Designing a minibinder against a bacterial HTH hxlR-type domain-containing protein

This site on a bacterial HTH hxlR-type domain-containing protein posed a mixed chemical problem. It combined a nonpolar, proline-rich loop with aromatic rings, small polar groups and several arginines, so a binder had to cover greasy surface while compensating any polar groups it shielded from water. All structures and binding effects here were computed, and no binder was made or assayed.

Target sequence: MLPVHEVLAQISGKWTILVVQVLSAGPRRFSEIKRHIDGVSQKMLTATLRDLEKDGFVSRKVTPSIPPRVDYALTEMGQELQEPLRVIGNWAHANRHRVEEARERFAEREEEAKRLAW

Starting binder, 74 residues: PSPAELRRMAEDYFETDLPVLGEAAEYLARKRERAREMFRSGRISRRTYEEMSGQIERDLSTVEAIIEIVKAAN

The predicted pose of the binder on its target:
Amino acid sequence: MLPVHEVLAQISGKWTILVVQVLSAGPRRFSEIKRHIDGVSQKMLTATLRDLEKDGFVSRKVTPSIPPRVDYALTEMGQELQEPLRVIGNWAHANRHRVEEARERFAEREEEAKRLAW
Amino acid sequence: PSPAELRRMAEDYFETDLPVLGEAAEYLARKRERAREMFRSGRISRRTYEEMSGQIERDLSTVEAIIEIVKAAN
């Protein structure tokens, strides 16, 4: 049985989220996906697409033109990811400053504790 | 296609796509042989054969160039 935490880890990856967002607009060639995702390397994008295909979120379609055209698209299951990722992403965007403030306060307390250690 | 255009086209393919590209090249080679047979049998004119053959050779040159670029990147 595939553990739920493995599915969650797969779908929450940085490049995974961005690929799902790009493919939400329809099928794309590899170069089109890469152009829309700033900073992704060819190696990382290839690995991400392969993992998404393996897990059933992305399909790879070959059209027998000359030269052959290879397109990536969200499967029906992959399309279902759009809403959960949107909701979580919106929360993260709205609340990242709160996390930053908490981390700053924690770091300040850790430095204070070090100075006062017996 | 220019060398720059070929490099852009090749960006859509990886080492794992070489079998698909190879199949396209094989298809074109078979199409070339069919055109030759149609000409030898008189089913098409010399002019038609030359037009068909020219397009097939351009397509084959393009696919083969892409294959070499993909191989060189790996």

Each round mutated the baseline, the best design up to that point.

1. Leucine in place of Met9, methionine in place of Ala24 and tryptophan in place of binder Ile66 gave less favorable predicted binding than the starting design. Originally, binder Met9 and Ile66 lay against target Pro67, and Ala24 against target Pro68. The variant could not be placed reliably; crowding was plausible, but no single mutation could be blamed.

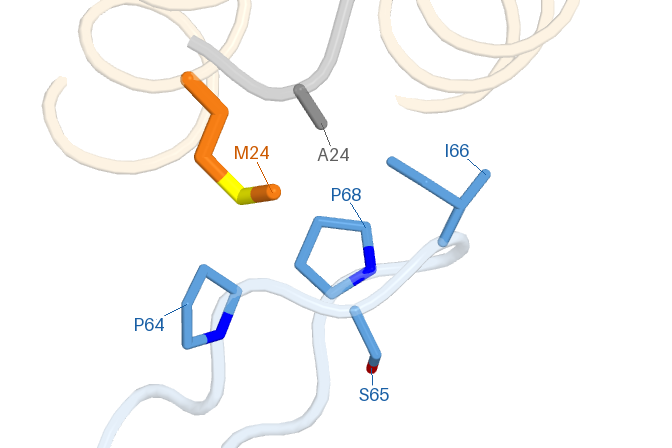
Methionine (orange, new) in place of Ala24 (gray, old), with target Pro64, Ser65, Ile66 and Pro68 (blue). Each close-up shows one of several predicted models, with close polar atoms joined by dashes; the text counts only contacts that most of the models share.

2. With phenylalanine in place of Thr16, aspartate in place of Glu57 and serine in place of Asn74, the complex was predicted to be tighter. Thr16 had lacked a steady partner, whereas the ring reached target Thr46, Arg50 and Arg60; binder Tyr13 also gained target Val70. Positions 57 and 74 made no lasting contact, suggesting, without isolating, a role for position 16. All three mutations entered the baseline.

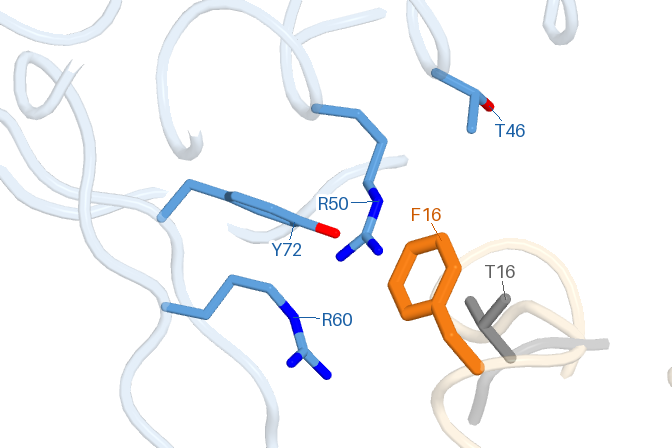
Phenylalanine in place of Thr16, with target Thr46, Arg50, Arg60 and Tyr72.

3. The variant with phenylalanine in place of Tyr13 was expected to associate less readily than the baseline. This loop residue still touched target Pro68, but lost its hydrogen bond to that residue's backbone and its contact with target Val70. The hydroxyl probably both anchored and oriented the ring.

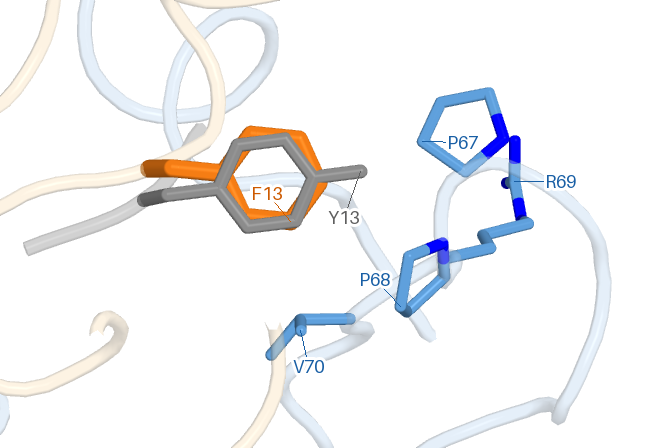
Phenylalanine in place of Tyr13, with target Pro67, Pro68, Arg69 and Val70.

4. What valine in place of Phe14, tryptophan in place of Val20 and methionine in place of binder Ile66 did was reduce predicted binding. Position 14 kept target Phe30 and traded target Gln42 for Thr46. Position 20 kept target Val62 but lost Pro68, while methionine still met target Pro67. A new backbone hydrogen bond from binder Phe16 to target Arg60 apparently did not offset the altered packing.

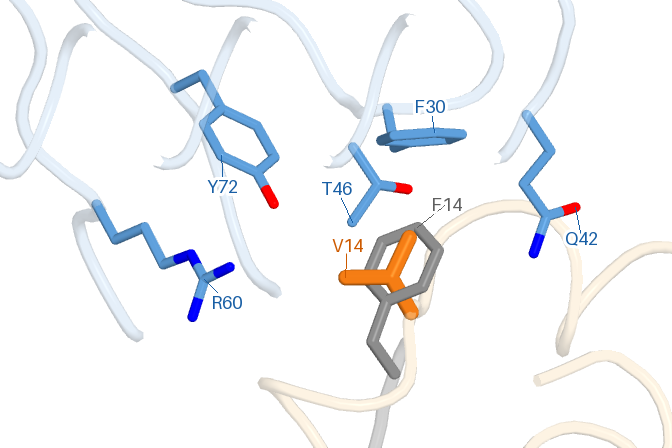
Valine in place of Phe14, with target Phe30, Gln42 and Thr46.

5. Arginine in place of Glu64 was flagged as possibly neutral for computed affinity, and the baseline stood. Neither side chain at this third-helix position engaged the target steadily, which probably explained why reversing the charge mattered so little.

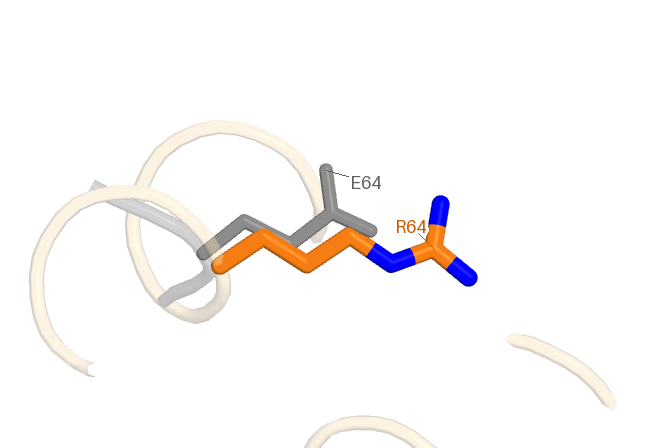
Arginine in place of Glu64, with no target residue near enough to draw.

6. The variant with tryptophan in place of Arg8, methionine in place of Asp12 and tyrosine in place of Leu28 was computed to bind far less favorably. No dependable arrangement emerged. Arg8 had no regular partner, but Leu28 had touched target Ile66, and Asp12 had formed a salt bridge with target Arg29 and hydrogen bonds with Ser31. Losing that carboxylate was one likely cost.

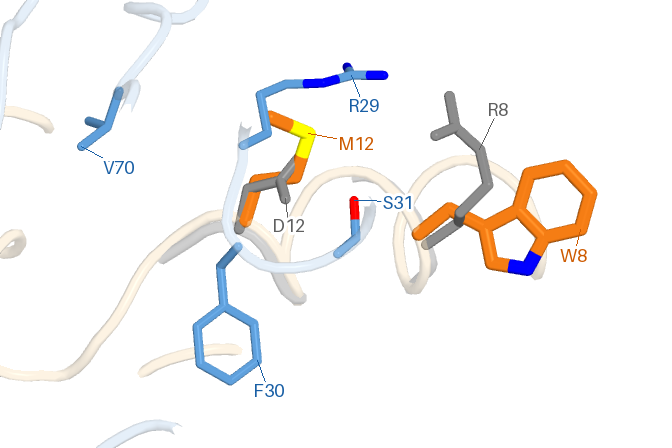
Methionine in place of Asp12 and tryptophan in place of Arg8, overlaid on the earlier pose, with target Arg29, Phe30, Ser31 and Val70.

7. With phenylalanine in place of Tyr13, tryptophan in place of Tyr27 and phenylalanine in place of Val63, the modelled complex was far less tight. Its geometry was uncertain. The Tyr13 hydroxyl was again missing, and a large ring may have fitted poorly where Val63 had met target Pro67. Tyr27 had made no persistent contact.

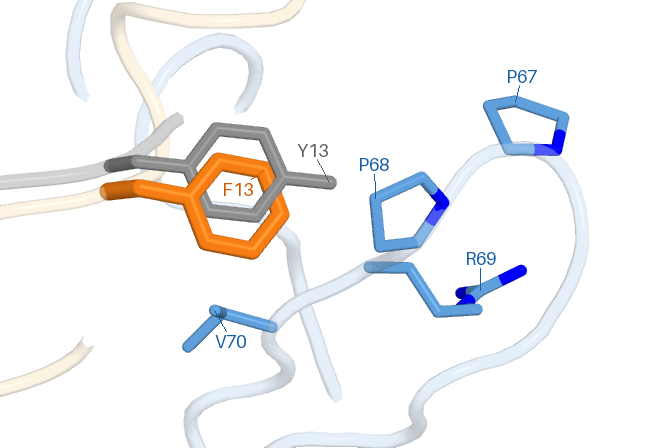
Phenylalanine in place of Tyr13, beside target Pro67 through Val70.

8. The variant with tyrosine in place of Arg8, lysine in place of Phe16 and tyrosine in place of Val63 was predicted to associate less readily. It settled into no trustworthy position. Lysine may have been repelled by target Arg50 and Arg60, which Phe16 had touched, though added bulk beside target Pro67 was another candidate.

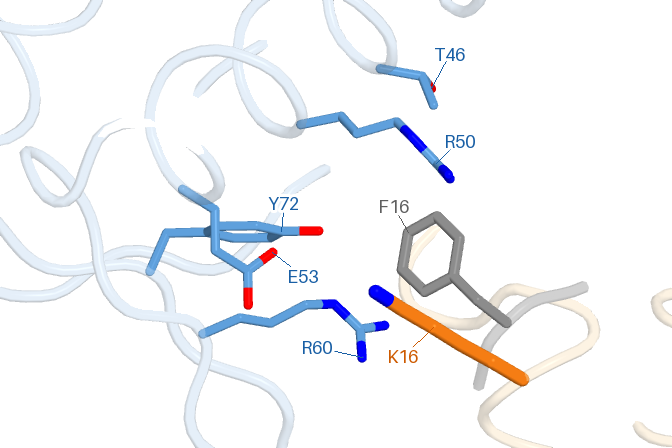
Lysine in place of Phe16, with target Thr46, Arg50, Glu53 and Arg60.

9. Methionine in place of Phe16 basically left predicted binding as it was. It retained target Arg60 but gave up Thr46 and Arg50, suggesting that the ring's broader coverage was worth little. Phenylalanine stayed in the baseline.

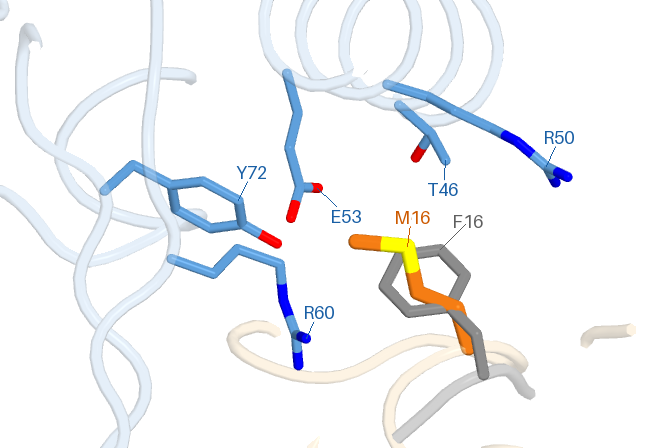
Methionine in place of Phe16, with target Thr46, Arg50, Glu53 and Arg60.

10. Aspartate in place of Phe16 registered as a possible gain in computed affinity and was carried forward. A salt bridge to target Arg50 replaced the ring's contacts, so opposite charge seemed to suit this arginine-rich patch better than bulk. Binder Phe14 left target Gln42 and gained Thr46, Leu49 and Tyr72, while binder Asp12 lost its hydrogen bond to the target Ser31 backbone.

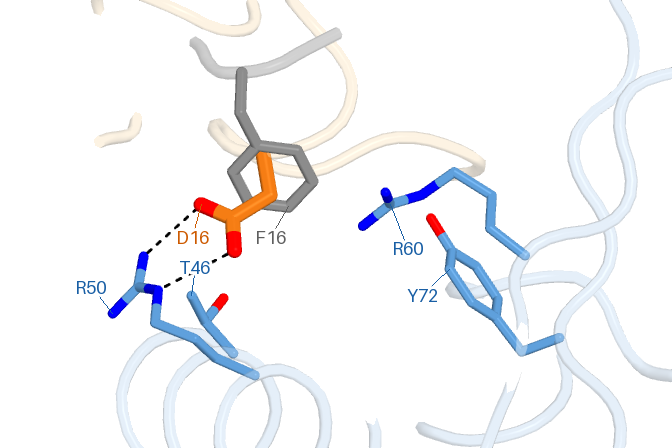
Aspartate in place of Phe16, with target Thr46, Arg50, Arg60 and Tyr72.

11. Glutamate in place of Asp16 made modelled binding less favorable. The bridge to target Arg50 survived, and binder Asp12 regained its bond to the target Ser31 backbone. However, binder Glu15 lost its own bridge to Arg50, and Phe14 lost target Leu49 and Tyr72. One extra methylene apparently displaced the neighbors.

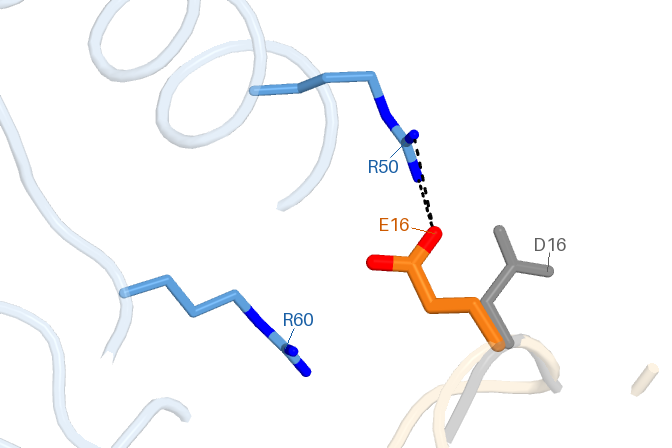
Glutamate in place of Asp16, with the old binder overlaid on the new pose beside target Arg50 and Arg60.

12. With glycine in place of Asp12, tyrosine in place of Leu21 and glutamate in place of Val63, the complex was computed to be far weaker. Its structure remained unresolved. Glycine removed the side chain serving target Arg29 and Ser31, while the other mutations put bulk and charge where aliphatic groups had met target Pro68 and Pro67. Any of these could have contributed.

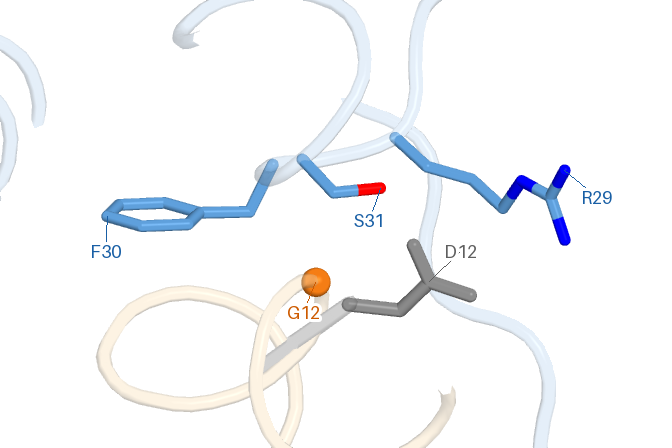
Glycine in place of Asp12, overlaid on the earlier pose, with target Arg29, Phe30 and Ser31.

13. The variant with asparagine in place of Phe14 was predicted to associate far more readily and became the baseline. This loop residue kept target Phe30 and Thr46, let go of Leu49, and now hydrogen-bonded to target Tyr72. Binder Asp17 lost its own bond to Tyr72 and its contact with target Val70. A compact amide may have suited this partly polar spot, though the contacts did not explain so large a gain.

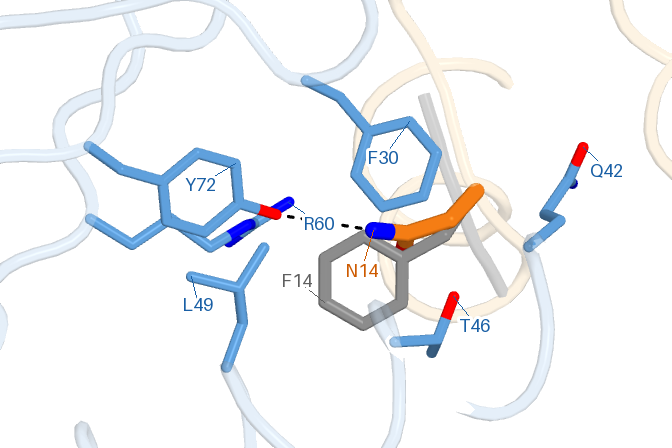
Asparagine in place of Phe14, with target Phe30, Thr46, Leu49 and Tyr72.

14. Together, leucine in place of Met9, glutamate in place of Tyr27 and valine in place of binder Thr48 left expected binding essentially unchanged and were not kept. Position 9 lost target Pro67, position 27 lost a glancing contact with target Ile66, and position 48 remained uninvolved. Those contacts seemed dispensable, unless opposing effects cancelled.

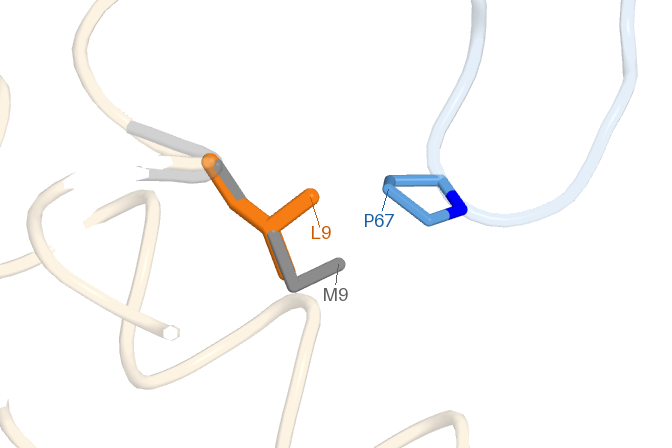
Leucine in place of Met9, with target Pro67.

15. Glutamate in place of Leu21 was flagged for a possible loss of predicted affinity. Leucine, on the second helix, had rested against target Pro68, whereas glutamate found no steady partner. A carboxylate presumably preferred water to the nonpolar proline ring.

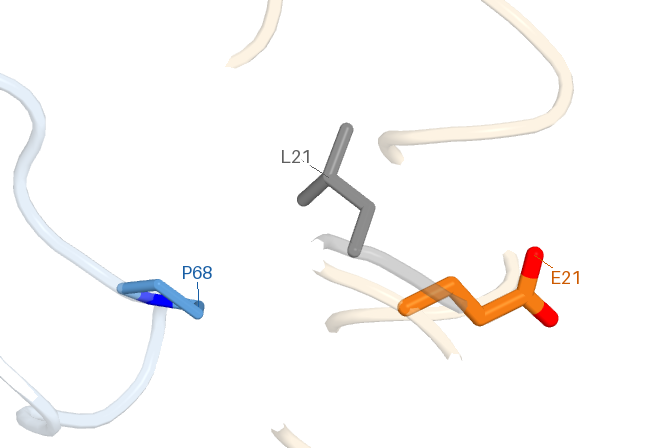
Glutamate in place of Leu21, with target Pro68.

16. The variant with tryptophan in place of binder Ile66 was predicted to bind less favorably than the baseline. The indole still reached target Pro67 from the third helix, but binder Met9 and Val63 lost that proline, and Tyr13 lost target Val70. The larger side chain probably wedged its neighbors away.

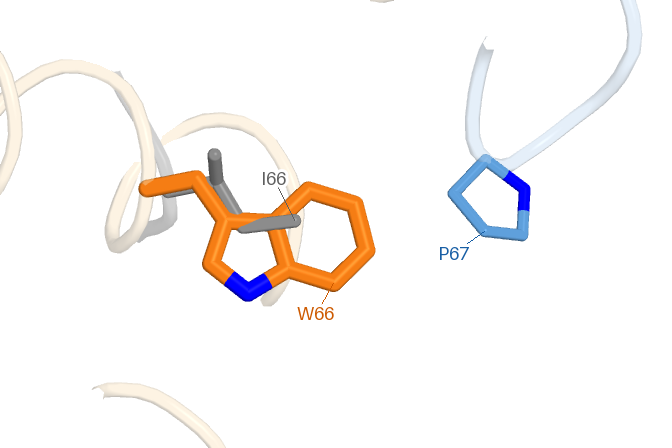
Tryptophan in place of binder Ile66, with target Pro67.

The best design came from round 13, with a confidently modelled interface and far better predicted binding than the start. It carried Asn14, Asp16, Asp57 and Ser74, the last two never examined separately.

Final sequence: PSPAELRRMAEDYNEDDLPVLGEAAEYLARKRERAREMFRSGRISRRTYEEMSGQIDRDLSTVEAIIEIVKAAS

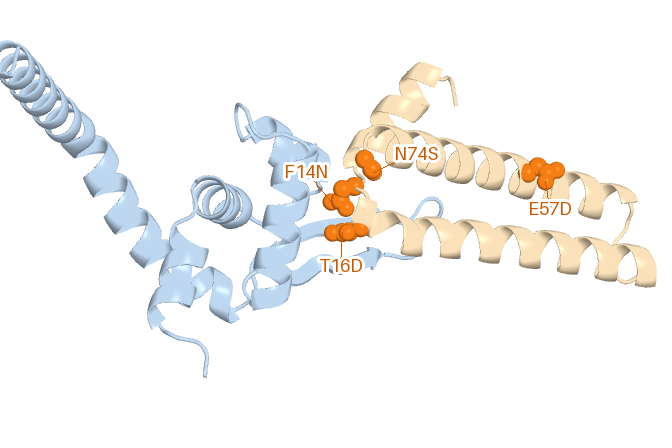
The final complex, with the target pale blue, the binder pale orange and side chains differing from the start as orange spheres.

The predictions favored acidic binder residues facing the target's arginines: Asp12 at Arg29, Glu15 and Asp16 at Arg50, and Asp17 at Arg60. Length mattered at position 16, where aspartate outperformed glutamate. In the binder's loop, they favored side chains able to hydrogen-bond, Tyr13 to the target Pro68 backbone and Asn14 to target Tyr72.

Around the target's Ile66, Pro67 and Pro68, they favored retaining moderately sized aliphatic residues: binder Val20, Leu21, Leu28, Val63 and Ile66, of which only Leu21 and Ile66 were mutated alone. They argued against charge or bulky rings at those positions and against removing the Tyr13 hydroxyl. Replacing Asp12 or putting a positive charge at position 16 also looked unfavorable, though only from combined mutations.